Scientist: This site on an ACT domain-containing protein from Actinomycetota mixes charged side chains with hydrophobic ones. A binder must cover the greasy parts while giving polar groups something in exchange for the water they lose. Ours is a nanobody, and each chain is numbered sequentially, without antibody numbering.

The target is: MSGPRGEARITNIDGHDIDVPPANHMLVVHNDDQPGQIGFVGTVLGDAGVNINDMHVGRSDKGATMVLAIGSPVPPEVLDRLRAADGILSVYALTG

The starting nanobody is: EVQLVESGGGLVQAGGSLRLSCVASGITIEDKKLAWYRQPPGNERDWVATITYLGTQYADSVKGRFTVSRDNAKNTLYLQMNSLEPEDTATYYCWDRNNKIWGQGTLVTVSS

Predicted complex (target, then binder):
């Protein structure tokens, strides 16, 4: 029986074209495609001790999406910090 | 000239509800990144909620109790606050990320 969970690839997230394999821990970050957003996210996660194993970036007419495969769950206070940032539109944590 | 004007604050008992409004002029709010922040007495501004074209996000401390929405026809951003707690006492501000403009704030006091 096949359904969305049966695909080996994630090809669209919230209207952005992304082609990534599923991972045990993922973070989906929508941002306004302004300079420095990748660096900001990387710094926040690094300061929290969260390794980024892989990163994919997709674009749309209104912004960009980062899909990160990460080594551990992101603490709730770190998620709030990401969500509060001016250039970040949304953050979703996914666990496989 | 871009302006944001908050209203709807006041004194409310714990467990009560309030609806805050933020009326914008000089811009249209459709598709803009707009947010609510709050500043508790003697503290820094804390992020509360954001609305964008993708939807809404909430601080963990208010999730499930607060709802942000907008009425494009009235060019107004709303914050519905339910199950209020004394810790929600603060001056509430709306924020326009695109124009980097704050409103003047509206005070919410939650008494126990």
């Amino acid at each position: 029986m096949s359904g969305p969970r049966g695909e080996a690839r994630i090809t669209n997230i919230d209207g952005h074209d992304i082609d990534v394999p599923p991972a045990n821990h993922m973070l989906v970050v929508h941002n306004d495609d302004q300079p420095g957003q990748i660096g900001f996210v990387g710094t926040v996660l690094g300061d929290a001790g969260v390794n980024i194993n892989d990163m994919h970036v997709g674009r749309s007419d209104k912004g960009a999406t980062m899909v990160l495969a990460i080594g551990s769950p992101v603490p709730p206070e770190v998620l709030d910090r990401l969500r509060a940032a001016d250039g970040i539109l949304s953050v979703y944590a996914l666990t496989g | 000239e871009v302006q944001l004007v908050e209203s709807g604050g006041g004194l409310v008992q714990a467990g009560g509800s309030l609806r805050l409004s933020c009326v914008a002029s000089g811009i249209t709010i459709e598709d803009k990144k707009l947010a609510w922040y709050r500043q508790p007495p003697g503290n820094e501004r804390d992020w509360v909620a954001t609305i964008t074209y993708l939807g809404t996000q909430y601080a963990d401390s208010v999730k499930g109790r607060f709802t942000v929405s907008r009425d494009n026809a009235k060019n107004t951003l709303y914050l519905q606050m339910n199950s209020l707690e004394p810790e929600d006492t603060a001056t509430y501000y709306c924020w326009d990320r695109n124009n980097k403009i704050w409103g003047q704030g509206t005070l919410v006091t939650v008494s126990s």

Colleague: Every structure here is modelled, and every verdict on binding is predicted from those models rather than measured. The starting design, our first incumbent, has no reliable placement on the target.

Scientist: What does Leu54→Gln in the nanobody's CDR2 do?

Colleague: Predicted binding is reduced. A hydrophobic side chain becomes a polar amide, but neither version docks convincingly, so no contact explains the loss.

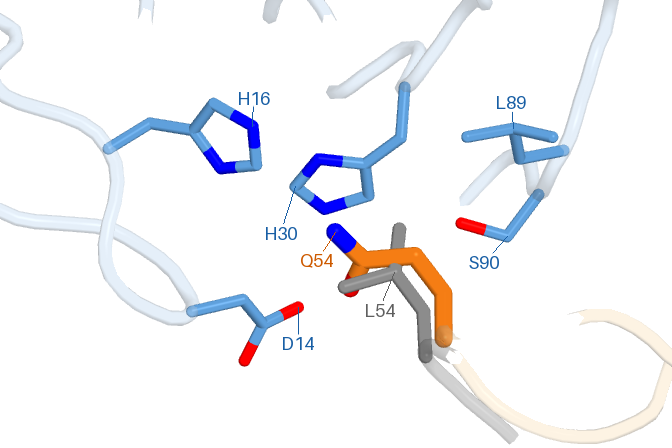
Leu54→Gln is shown with target His16, His30 and Leu89, with the old side chain gray, the new one orange and target residues blue. Here and below, any dashes link polar atoms that lie close in one sampled model; only those that persist from model to model count as bonds in the text.

Scientist: And Arg97→His, in CDR3?

Colleague: Computed binding goes down. Histidine is shorter than arginine and mostly neutral, though without a dependable pose I can't say whether reach or charge matters.

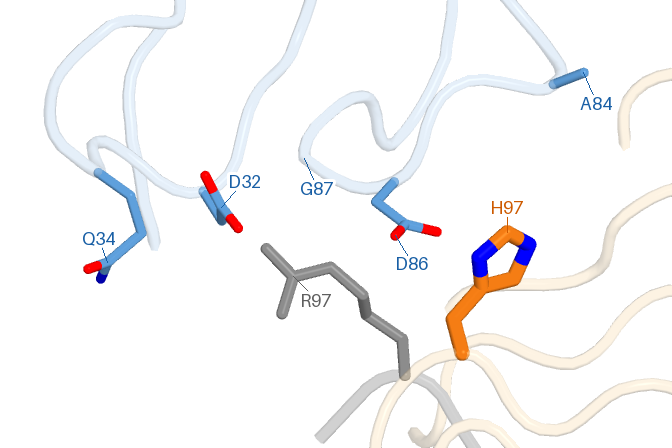
Arg97→His is shown with target Asp32, Ala84 and Asp86.

Scientist: Suppose Arg97→His comes with Asp31→Tyr in CDR1 and Ala59→Arg in CDR2?

Colleague: That variant also has reduced predicted binding. It trades an acid for an aromatic ring and adds a positive charge at 59, but its placement stays uncertain and the effects can't be separated.

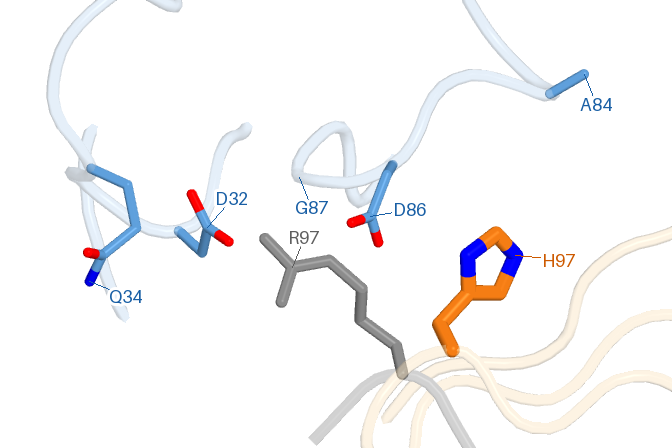
Arg97→His appears with target Gln34, Asp86 and Gly87.

Scientist: What about Lys33→Leu in CDR1, with Thr52→Asn and Tyr53→Gln in CDR2?

Colleague: Computed binding falls. A positive charge and an aromatic ring disappear together, and there are no trustworthy contacts to assign blame.

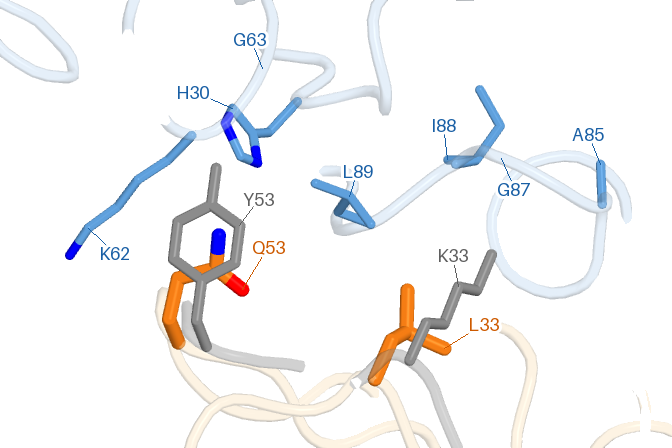
Lys33→Leu and Tyr53→Gln are shown with target His30, Lys62 and Leu89.

Scientist: And Tyr53→Phe alone?

Colleague: Predicted binding is reduced. Only the hydroxyl is removed, so it may be useful in this background, but the docking is too uncertain to identify a partner.

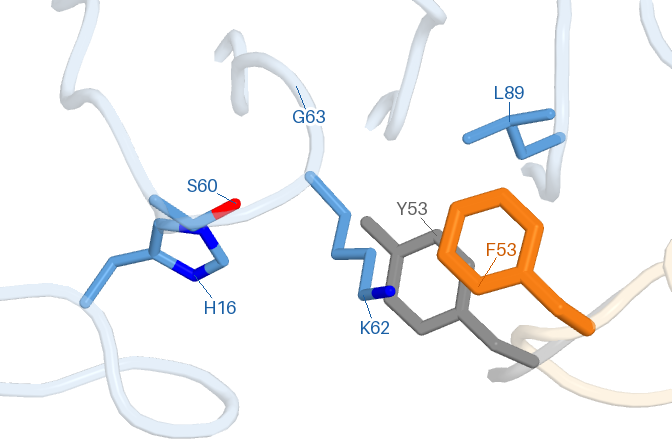
Tyr53→Phe is shown with target Ser60, Lys62 and Leu89.

Scientist: How does Arg97→Asn fare?

Colleague: Predicted binding is essentially unchanged, and the start remains the incumbent. A short neutral amide does about as well as arginine, suggesting that the charge contributes little in this poorly placed design.

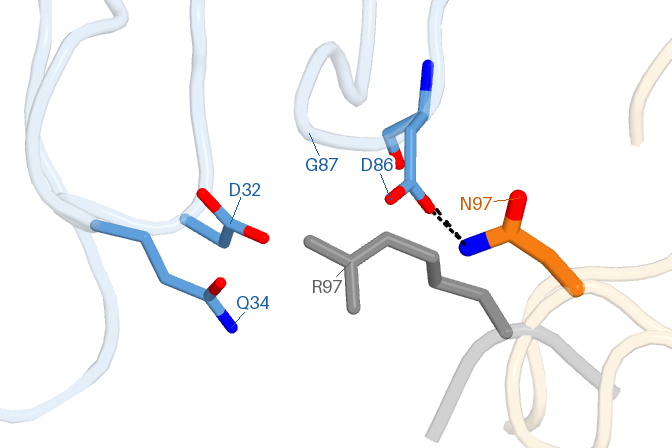
Arg97→Asn is shown with target Asp32, Gln34 and Asp86.

Scientist: What happens with Lys33→Met, Tyr53→Phe and Arg97→Tyr?

Colleague: Computed binding goes down. All three loops become more hydrophobic, yet no convincing pose emerges, leaving the cause unresolved.

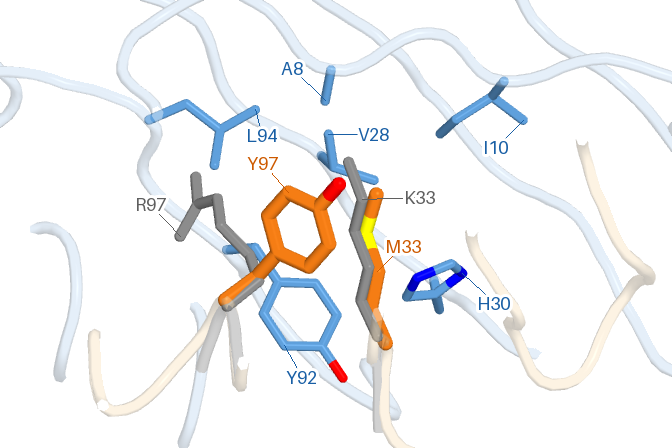
Arg97→Tyr and Lys33→Met are shown with target Val28, His30 and Tyr92, with the old binder laid onto the new pose.

Scientist: And Ala59→Lys, in CDR2?

Colleague: Predicted binding is improved, and this variant becomes the incumbent. The nanobody now has a credible pose, with Lys59 resting against Asp80 on a target helix and forming a salt bridge to it. Alanine offers neither the reach nor the charge, so this pairing plausibly helps settle the orientation.

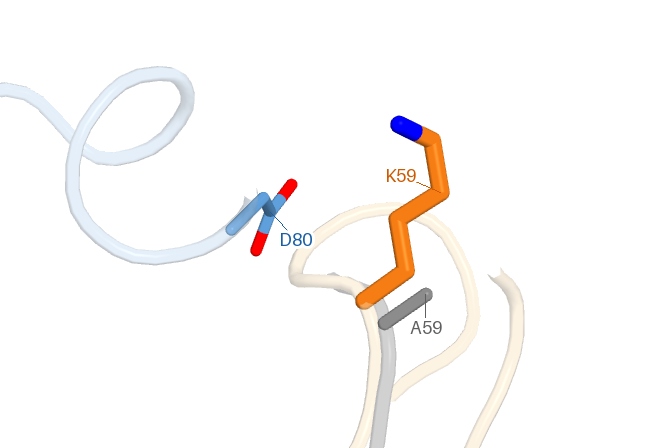
Ala59→Lys is shown with target Asp80.

Scientist: With Lys59 carried forward, what about Thr50→Val in CDR2, plus Trp95→Tyr and Arg97→Lys in CDR3?

Colleague: They reduce predicted binding. Position 50 only grazes target Arg83 either way, and Tyr95 keeps tryptophan's hydrogen bond to target Asp86 while also leaning against it. Arg97 has a salt bridge to that aspartate and hydrogen bonds to the target backbone at Ala84 and Ala85. Lys97 bonds to the backbone at Arg83, Ala85 and Ile88 but lacks the bridge. Elsewhere, binder Lys59 loses its packing against target Asp80, and binder Asp60 loses its contacts with Pro76 and Asp80. That looser hold on the helix may contribute.

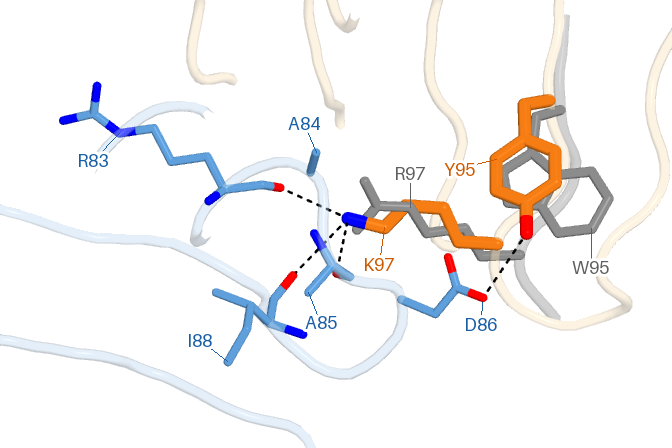
Arg97→Lys and Trp95→Tyr are shown with target Arg83, Ala85, Asp86 and Ile88.

Scientist: What does Arg97→Met do by itself?

Colleague: Computed binding drops. Methionine still lies against target Asp86, but the salt bridge and backbone hydrogen bonds are gone. In this pose, a loop presenting an acid and backbone carbonyls seems to prefer a hydrogen-bond donor to bulk alone.

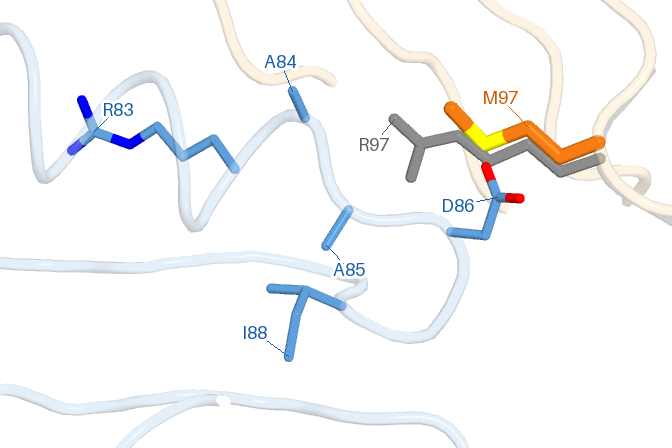
Arg97→Met is shown with target Ala84, Ala85 and Asp86.

Scientist: How about Thr50→Val, Leu54→Tyr and Gln57→Lys, all in CDR2?

Colleague: Predicted binding is greatly reduced, and the pose becomes unreliable. In the incumbent, Thr50 hardly participates, while Leu54 covers target His30 and Leu89. Gln57 lies along target Arg83 and Ser90, hydrogen bonding to Arg83 and the Val91 backbone. Lysine can't accept a hydrogen bond and would put positive charge beside that arginine. It is a plausible culprit, though this variant doesn't isolate it.

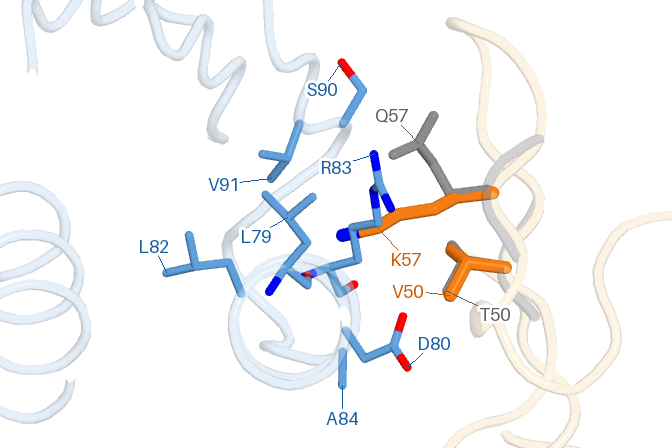
Gln57→Lys and Thr50→Val are shown with target Arg83, Ser90 and Val91, with the variant laid onto the earlier design's pose.

Scientist: And Thr52→Asn, Tyr53→Trp and Tyr58→Phe, in the same loop?

Colleague: Computed binding goes up, and all three enter the incumbent. Asn52 keeps threonine's contact with target Leu89 and adds a hydrogen bond to its backbone. Trp53, like tyrosine, sits against Leu89 and bonds to the backbone of target Lys62. Position 58 just brushes target Asp80 and Arg83 with either ring. The new hydrogen bond or the broader indole could account for the gain, but they arrive together.

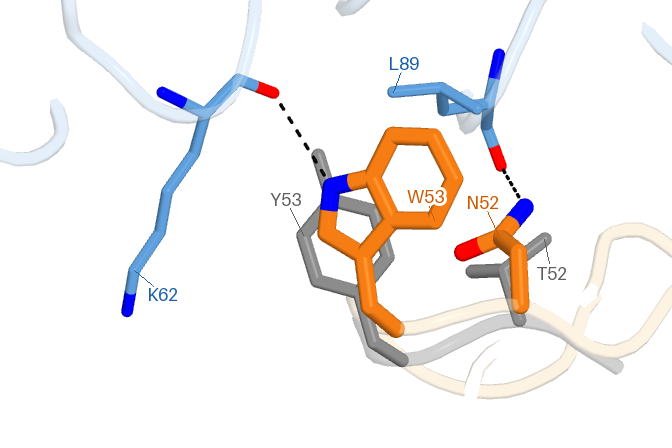
Tyr53→Trp and Thr52→Asn are shown with target Lys62 and Leu89.

Scientist: From there, what do Asn52→Arg, Gln57→Lys and Arg97→Ile do?

Colleague: Computed binding goes down sharply, with no dependable placement left. Each replaced residue hydrogen bonds to target backbone in the incumbent: Asn52 at Leu89, Gln57 at Val91, and Arg97 at Arg83, Ala84, Ala85 and Ile88. Isoleucine's side chain can't supply those bonds or the Asp86 salt bridge, and long cations may fit poorly where the amides sit. Gln57→Lys again accompanies a lost pose, though again with other mutations.

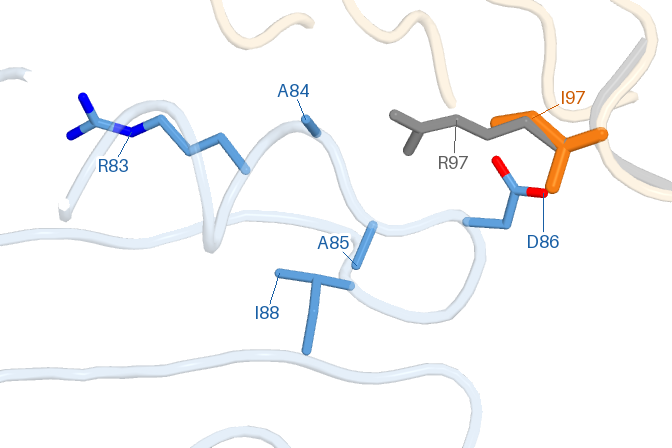
Arg97→Ile is shown with target Arg83, Ala85 and Asp86, with the variant laid onto the earlier design's pose.

Scientist: What about Leu54→Phe, Phe58→Val and Arg97→Lys?

Colleague: Predicted binding is improved, making this the incumbent. Phe54 retains leucine's contacts with target His30 and Leu89 and also reaches Lys62, whose long aliphatic stem can suit a ring. Val58 merely skims target Asp80. Lys97 stays against Asp86 and bonds to the Ala84 and Ala85 backbone, giving up the salt bridge and the bonds to Arg83 and Ile88. Binder Tyr37 also loses a hydrogen bond to the Ala84 backbone, while binder Lys59 and Trp95 lose their packing against Asp80 and Asp86, respectively. Wider coverage by Phe54 may outweigh all that, but no variant tests it alone.

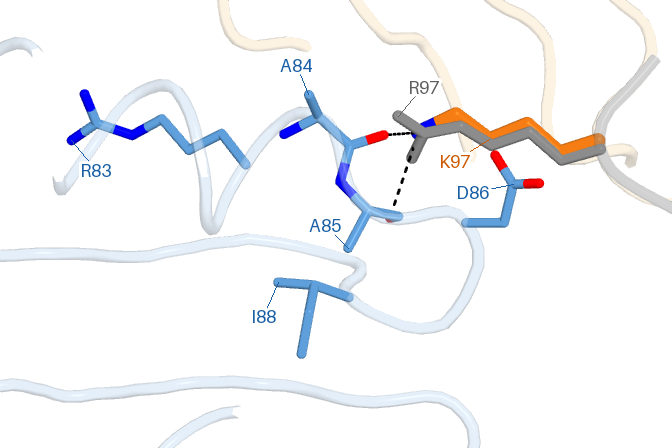
Arg97→Lys is shown with target Ala84, Ala85 and Asp86.

Scientist: And Trp53→Ser, Phe54→Tyr and Val58→Ile?

Colleague: There is a large reduction in predicted binding. Trp53 covers target Lys62 and Leu89 and bonds to the Lys62 backbone, whereas serine scarcely reaches Lys62. Ile58 remains peripheral. Tyr54 adds contact with target His16 and a hydrogen bond to His30, and binder Lys59 regains its Asp80 salt bridge. My inference is that these additions can't make up for the missing indole.

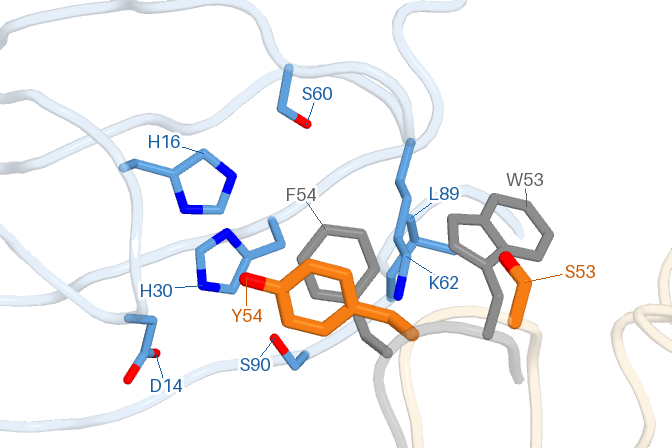
Phe54→Tyr and Trp53→Ser are shown with target His16, His30, Lys62 and Leu89.

Scientist: How do Trp53→Tyr, Phe54→His and Gln57→Tyr fare?

Colleague: Computed binding falls steeply. The smaller rings at 53 and 54 still meet target Leu89, but both lose Lys62. Tyr57 stays against target Arg83 and Ser90, exchanging glutamine's hydrogen bonds to Arg83 and the Val91 backbone for bonding to the Leu89 backbone. Both the reduced coverage and the altered polar pairing could matter.

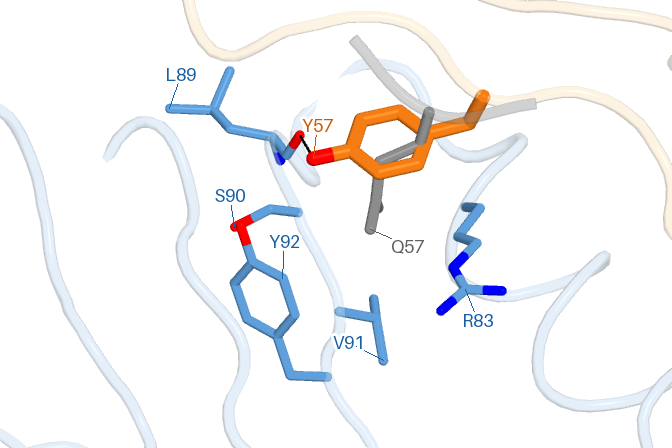
Gln57→Tyr is shown with target Arg83, Leu89, Ser90 and Val91.

Scientist: Which design comes out best overall?

Colleague: The one carrying Thr52→Asn, Tyr53→Trp, Leu54→Phe, Tyr58→Val, Ala59→Lys and Arg97→Lys. Its predicted binding is greatly improved over the start, with moderate confidence in the modelled interface.

Its sequence is: EVQLVESGGGLVQAGGSLRLSCVASGITIEDKKLAWYRQPPGNERDWVATINWFGTQVKDSVKGRFTVSRDNAKNTLYLQMNSLEPEDTATYYCWDKNNKIWGQGTLVTVSS

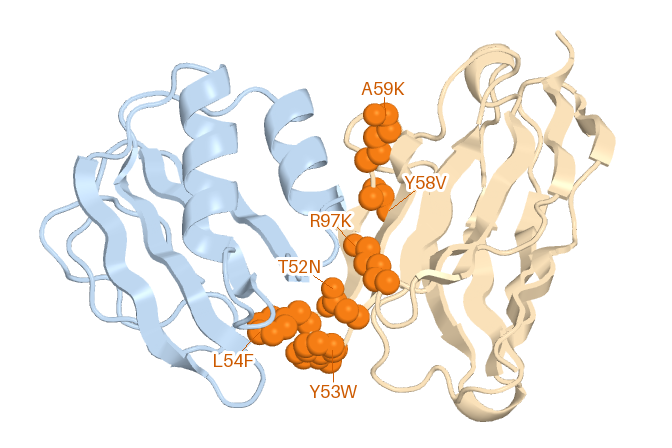
The final complex shows the target in pale blue and the binder in pale orange, with side chains that differ from the start as orange spheres.

Scientist: So what does this target want from a binder?

Colleague: The predictions favor large aromatic rings surrounded by well-placed polar groups. Binder Trp53 and Phe54 cover target Leu89 and Lys62, with Phe54 also meeting His30. Amides suit binder positions 52 and 57, where they bond to the strand backbone and Gln57 also pairs with target Arg83.

The target's Asp86 loop favors donors and positive charge. Binder Lys97 bonds to its backbone, Trp95 hydrogen bonds to Asp86, and Lys100 forms a salt bridge with it. Binder Lys33 bonds to the Asp86 backbone and bridges to target Asp32. Framework Trp47 and Asp60 hold the target helix. Binder Lys59 helps establish the pose, although its salt bridge is absent from the final model.

The predictions argue against a hydrophobic side chain at 97 and, less certainly because those mutations come in groups, against shrinking the rings at 53 and 54 or replacing Gln57 with lysine or tyrosine.